# Mutating a nanobody against an archaeal KH domain protein

The target was an archaeal K Homology (KH) domain-containing protein, possibly a single domain of it. The nanobody's site lay across β-strands and a neighboring loop, where acidic and hydrophobic side chains sat close together.

Target sequence: MVNTIDMQGLRYLSLFRKITKLETRYCFLYNEILMFCVHKHDIPQALGRNGENLKKMSDILKRRVRIIQIPKGIETAKQFIQAVIAPVTFKEIEITPNELIVNAGSENKAALLGRNKRRLNEMKTIVKDFFRVEYKVI

Starting nanobody (VHH): QVQLQESGGGLVQAGGSLRLSCTTSGFTSSLYGISWFRQAPGEEREFVGRISYSGTITRYADSVKGRFTISRDNAKNTFYLQMNSLKTEDTAVYYCAAFSFSLRTWYWGQGTQVTVSS

Modelled complex:
């Protein structure tokens, strides 16, 4: 399922297309970073030569931008979560019919929760949108 | 293809202990954990507990917390349910199970009967 949630999301996607000449329906904020999801083979074009496209988007939008690979379903959820939360790491991820559970380990749990649980809540939305399961950190 | 087989069921006195085994084969992804369920006559199948593939994530039903422990062997193809301080209400057929997201279905073992006598 693809979610472009509001008018601001449409503006982000329009700028992405103008700068990179690629189309995507996937963008979201996590930890104040705007993330665009593209197919693996499109990543170099999305970044541009020496990252010029990424830098241009960041300058225009006045925020950090990251290009990540679109998940190919639940079996690639581990790689997707790793890319979104980088450089924070986790010990294990488990997926059940209803939940995606991340064992953060004691050093990383606070970072995955974030101040006022902001990162937790952002990831809950992202995981629900891409995989239709609930997200938990332990 | 994924296969699961339980063993170790039997008759045990209340307060006793029993260990069930679940042998697994055919798993294609390390994202699969192993769940234990049980079903008493005339009741719905009930979640007992779950362990992740690497073993670092566990969850237990409230009715068995502190009495039951799920573990795995080093090869990660055999999973155990250690049942201590057994009660007559633990009497049920016990199943190990895994969920396949690609097929959107549960794989179930055949079940093993556990009977706890007073």

All structures and binding outcomes here were computational estimates, and none was measured. Residues are numbered sequentially along each chain, without an antibody numbering scheme.

Initially, the nanobody's CDR2 met the strands around target E92 and E94, CDR1 reached target E75 and I95, and CDR3 covered target I74 and I95 through P97. Each step mutated the incumbent, meaning the best design so far.

## Step 1: T56V

Binder T56, in CDR2, hydrogen-bonded to target E92 and N103 through both backbone and side chain. Valine was computed to be unfavorable, and the starting design stayed. The variant could not be placed reliably. Since valine resembles threonine in shape, the missing hydroxyl was the likely cause.

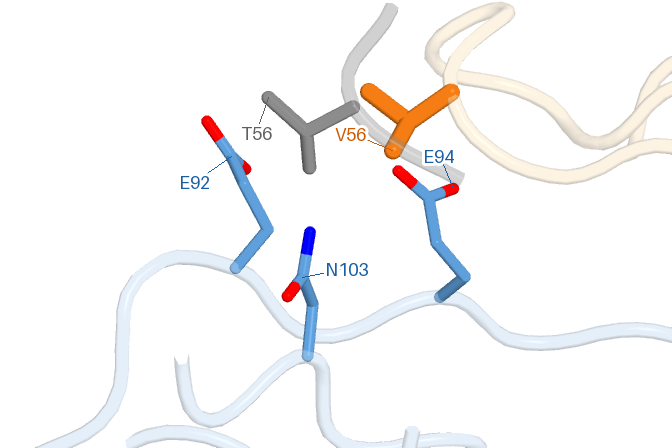
T56V near target E92, E94 and N103, with the old side chain gray, the new one orange and target residues blue. Dashes in these pictures mark polar contacts in a single prediction; the text goes by what most predictions agree on, which may be fewer bonds.

## Step 2: S54E

Binder S54, also in CDR2, made backbone and side-chain hydrogen bonds with target E92. Glutamate was predicted to stabilize the complex and was carried forward. It kept the backbone bond and still rested against E92, but lost the side-chain bond. These contacts did not explain why an acid beside another acid helped.

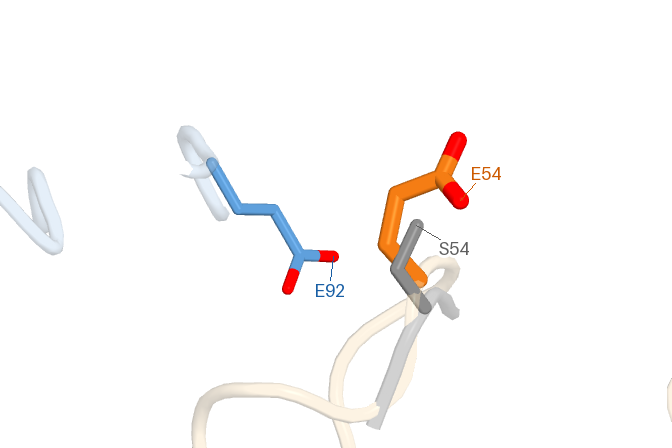
S54E beside target E92.

## Step 3: F99W and W106Y

In the binder's CDR3, F99 and W106 both leaned on target P97. The double mutant was superior by the score and became the incumbent. W99 stayed against P97, while Y106 only grazed it. Aromatic faces suit proline rings, so the broader W99 may have helped, but neither mutation was tested alone.

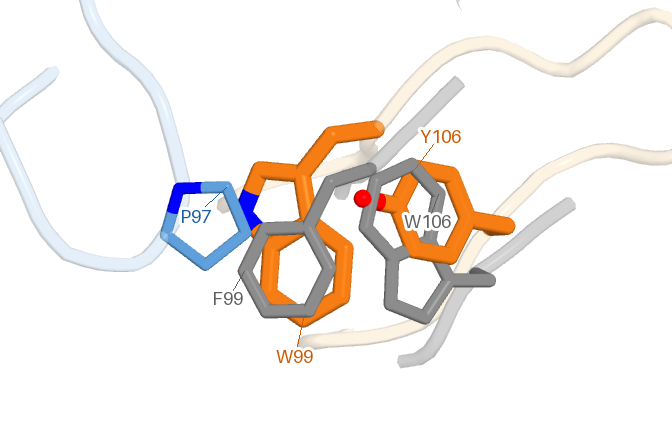
F99W and W106Y around target P97.

## Step 4: F101P

Binder F101, in CDR3, lay against target I74, I95 and T96. Proline was computed to be favorable and joined the incumbent.

P101 kept the contacts with I74 and I95. Binder W99 now reached target T96, and binder S102 met target E75 with a hydrogen bond, while binder I57 lost contact with target E92. Proline restricts the backbone, so it may have shaped CDR3 to bring its neighbors onto the target while still covering the two isoleucines.

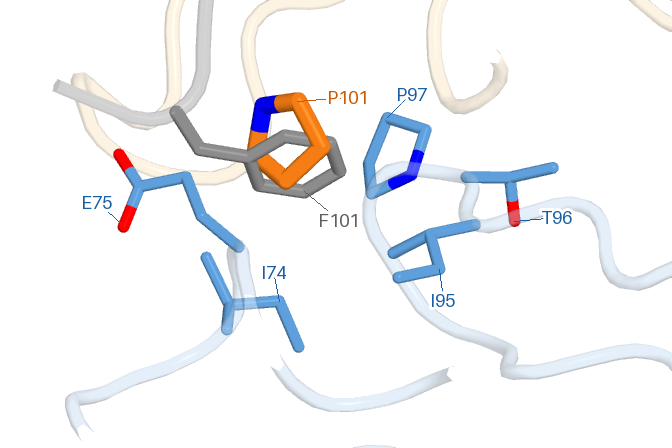
F101P among target I74, E75, I95, T96 and P97.

## Step 5: W99F and P101R

Binder W99 covered target T96 and P97, and P101 covered target I74 and I95. Mutating both was predicted to destabilize the complex greatly, so the incumbent stood.

F99 touched I95 through P97, but R101 kept only I95. Binder L31 lost its contacts, and binder R50 lost its salt bridge to target E94. A long, charged side chain may have suited the hydrophobic patch poorly, though its effect could not be separated from the reversion at 99.

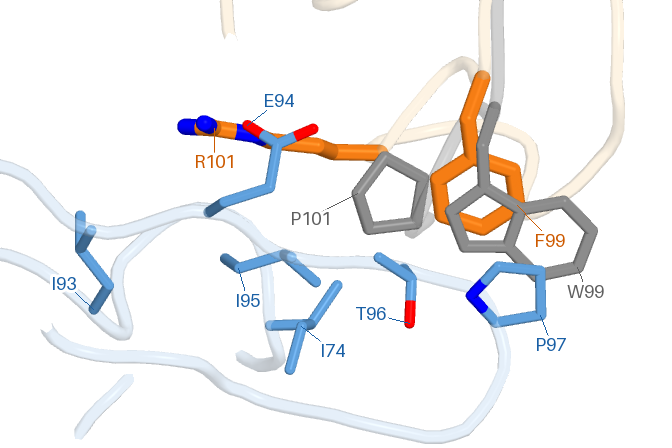
W99F and P101R with target I74 and I93 through P97.

## Step 6: S52K

In CDR2, binder S52 hydrogen-bonded to target E92 and sat against E94. Lysine was far inferior by the score and was dropped. No dependable binding arrangement emerged. Although its charge complemented both glutamates, lysine was probably too long for the space serine occupied.

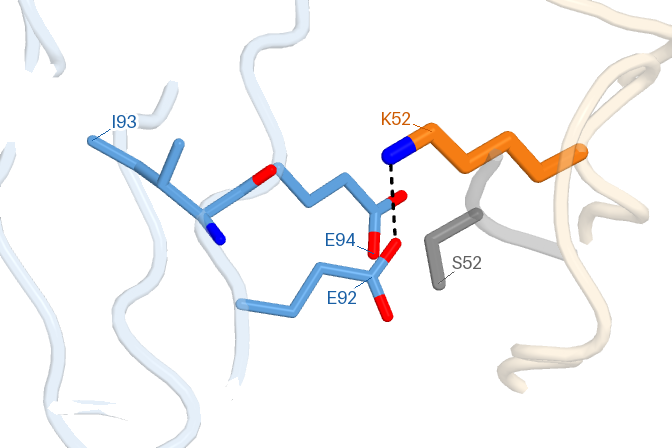
S52K beside target E92, I93 and E94.

## Step 7: S52N

The same binder serine, next to target E92 and E94, became asparagine. This was computed to be strongly unfavorable, and serine stayed. The nanobody's placement was again uncertain, suggesting that even a modestly larger polar group could not reproduce serine's hydrogen-bond geometry.

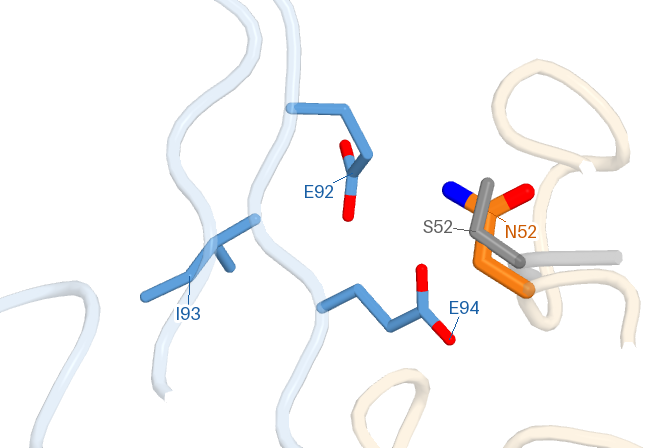
S52N alongside target E92, I93 and E94.

## Step 8: R50L and S52T

Binder R50, in CDR2, formed a salt bridge with target E94 and touched T96, while S52 bonded to target E92. The pair of mutations was predicted to be highly destabilizing and was discarded. The model gave no trustworthy complex. Leucine cannot form a salt bridge, and threonine adds a methyl beside the hydroxyl, so either could have been responsible.

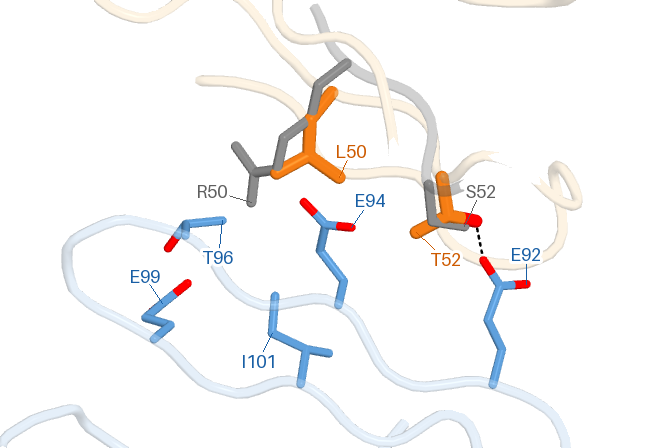
R50L and S52T with target E92, E94, T96, E99 and I101.

## Step 9: T56S and P101F

Binder T56 bonded to target E92 and N103, and P101 rested on target I74 and I95. By the score, this variant was far inferior to the incumbent, which was retained.

Both new residues preserved those contacts. However, binder W99 lost target T96 and binder S102 lost target E75, the very contacts that had arrived with proline. That fitted a loop-shaping role for P101, although T56S may also have contributed.

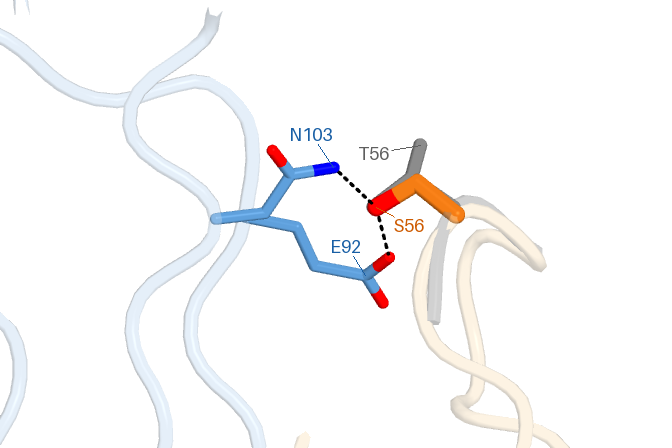
T56S near target E92 and N103.

## Step 10: R59Q and W99S

Binder R59, in CDR2, sat near the similarly charged target K136, while W99 lay over target T96 and P97. The combination was computed to be very unfavorable and was not kept.

Q59 only brushed target E99 and I101. S99 still touched T96 and P97 and hydrogen-bonded to the target I95 backbone. But the nanobody shifted, separating its R50 from the salt bridge with target E94 and its S102 from target E75. Those losses may have outweighed any relief of charge repulsion.

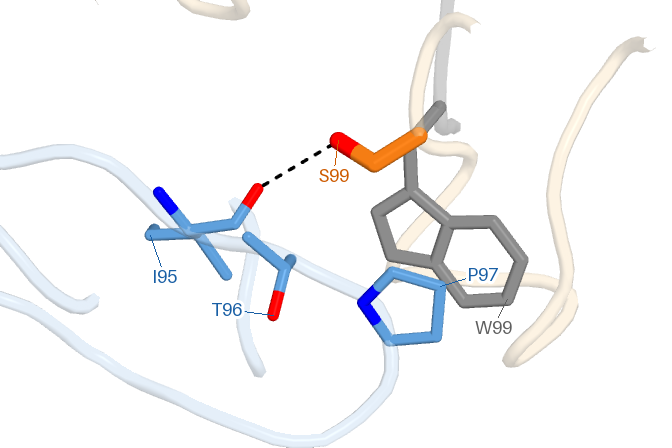
W99S against target I95, T96 and P97.

## Step 11: L31V and P101K

Binder L31, in CDR1, touched target E75 and I95, and P101 touched target I74 and I95. A large destabilization was predicted, leaving the incumbent in place. V31 made no consistent contact, whereas K101 reached I74, E75 and I95. Valine's shorter reach, the loss of proline's rigidity, or both could have accounted for the result.

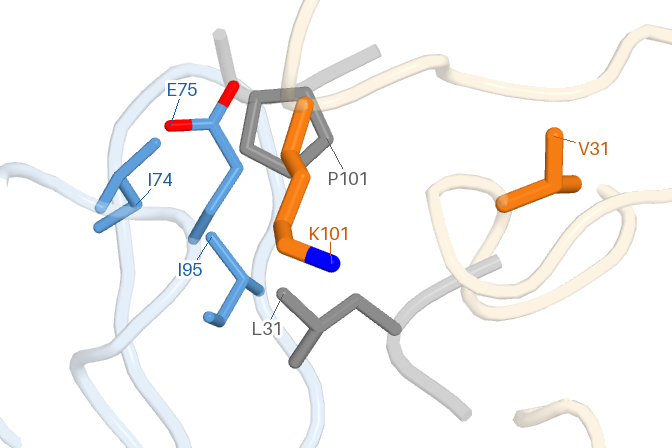
P101K and L31V around target I74, E75 and I95.

## Step 12: L31D and T56G

This step replaced binder L31, which lay against target E75 and I95, and T56, which bonded to target E92 and N103. The variant was inferior by the score and was set aside.

D31 traded leucine's contacts for a salt bridge with target K78. G56 kept only the backbone bond to E92, and binder Y53 lost its own backbone bond there. The new ion pair apparently did not repay the lost packing and hydrogen bonds.

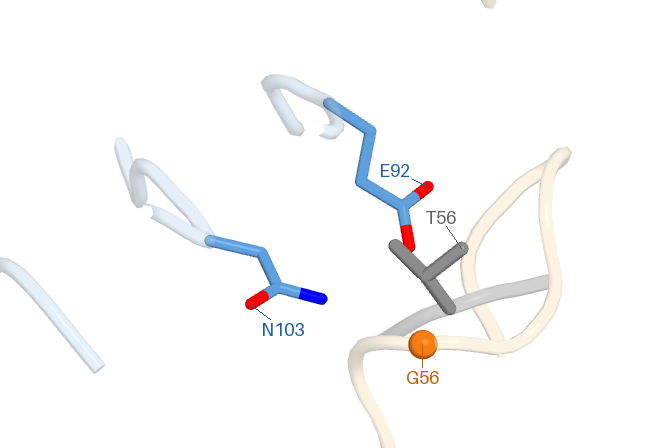
T56G next to target E92 and N103.

## Step 13: I57F

Binder I57, in CDR2, nestled among target E94, I101, N103 and I138. Phenylalanine was computed to be markedly unfavorable, so isoleucine remained. F57 touched the same residues, leaving the result unexplained by contacts alone. A flat ring may have fitted this surface less well than a branched chain.

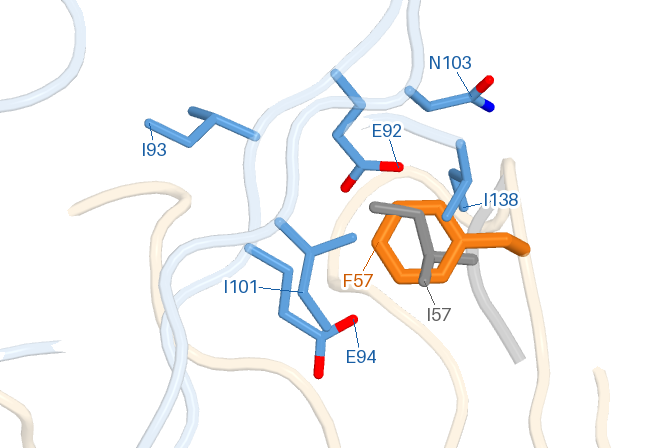
I57F among target E92, I93, E94, I101, N103 and I138.

## Step 14: G55Y

Binder G55, in CDR2, made only glancing contact with target E92. Tyrosine was predicted to destabilize the complex severely and was rejected. Despite its size, Y55 also just skimmed E92. The contacts offered no clear cause, though the turn may have needed backbone angles that glycine adopts most easily.

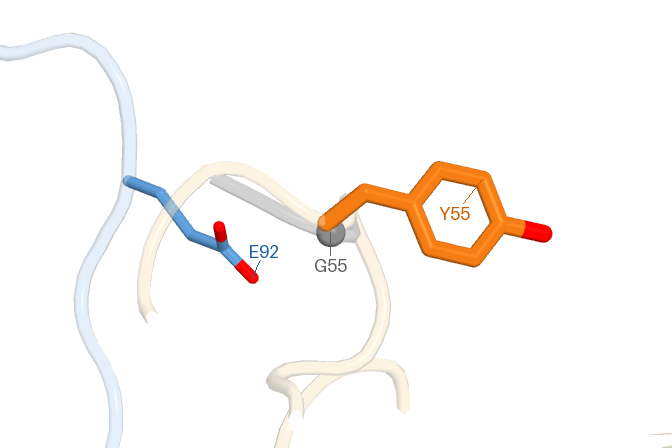
G55Y near target E92.

## Step 15: S52R

Arginine replaced binder S52, which bonded to target E92 and abutted E94. It was far inferior by the score, and the incumbent held. As with lysine and asparagine, no convincing placement was found, consistent with a position where small size mattered more than charge.

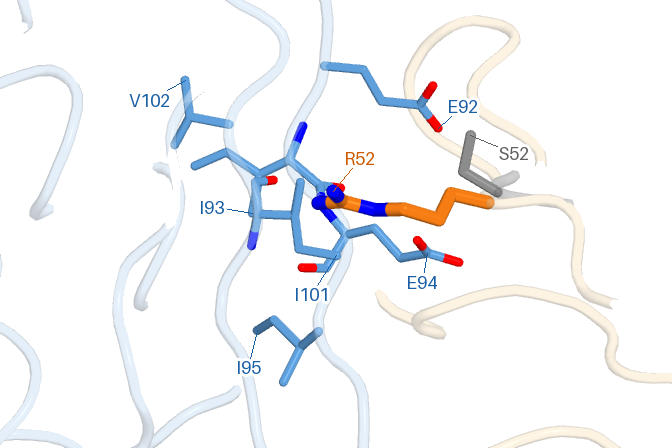
S52R laid onto the earlier design's pose, with target E92 through I95, I101 and V102.

## Step 16: L31P and E54P

Binder L31 contacted target E75 and I95, and E54 made a backbone hydrogen bond to target E92. Together, the prolines were computed to be highly unfavorable and were dropped. The bound geometry was unresolved. Proline lacks a backbone NH, which may have broken the bond at 54, but distortion of CDR1 was also possible.

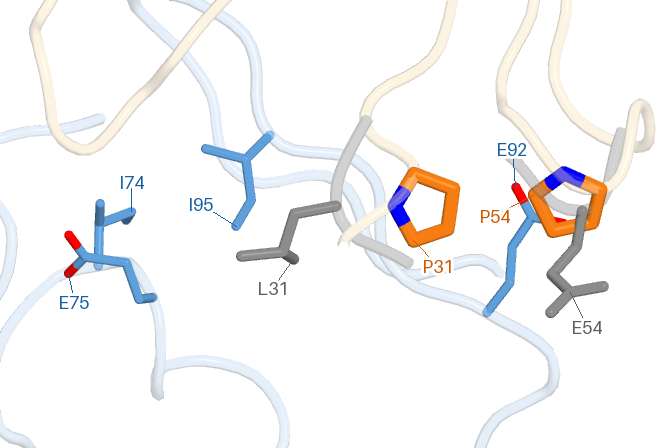
L31P and E54P with target I74, E75, E92 and I95.

## Step 17: W99N

Binder W99, spanning target T96 and P97, became asparagine. This was predicted to destabilize the complex substantially, so tryptophan stayed.

N99 kept T96 but lost P97, and binder S102 no longer pressed against target E75. Binder R104 gained hydrogen bonds to the backbone of target F131 and R132, which seemingly could not replace an aromatic ring over the proline.

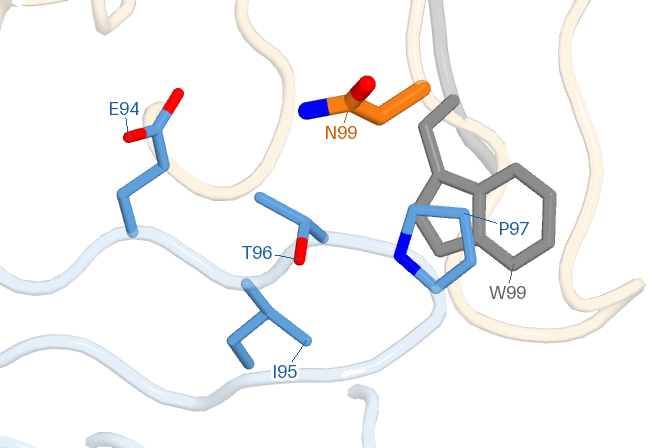
W99N beside target E94, I95, T96 and P97.

## The final design and what this target wanted

The best design was the incumbent from step 4, carrying S54E, F99W, F101P and W106Y. It was far superior to the start by the score, and its interface was predicted with confidence.

Final nanobody: QVQLQESGGGLVQAGGSLRLSCTTSGFTSSLYGISWFRQAPGEEREFVGRISYEGTITRYADSVKGRFTISRDNAKNTFYLQMNSLKTEDTAVYYCAAWSPSLRTYYWGQGTQVTVSS

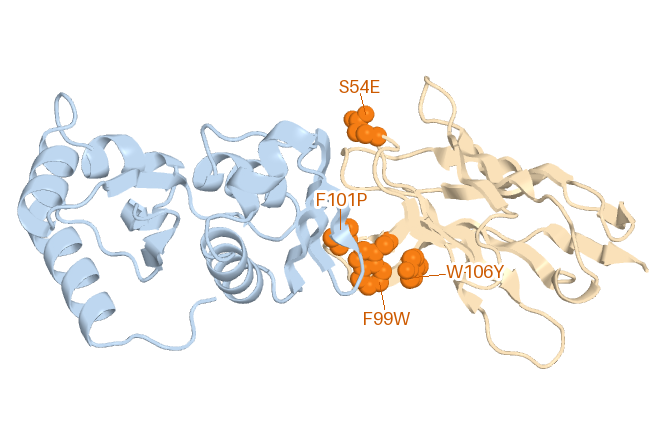
The final complex, with the target pale blue, the binder pale orange and the mutated side chains as orange spheres.

In CDR2, the predictions favored precise hydrogen bonding around target E92 and N103: a small serine at binder position 52, glycine at 55, threonine at 56, and a backbone free to bond at 53 and 54, where glutamate outdid serine at the latter. Binder R50 supplied a positive charge for target E94, and I57 a branched hydrophobic chain for target I101 and I138.

Across the more hydrophobic side, they favored binder leucine 31 reaching target I95, a large aromatic at 99 over target T96 and P97, and proline at 101 against target I74 and I95, with binder S102 bonded to target E75.

They disfavored larger residues at binder position 52, even positively charged ones, aromatics at 55 or 57, and small polar residues at 99. Replacing binder L31, R50 or P101 also fared poorly, although those changes came only in pairs with other mutations.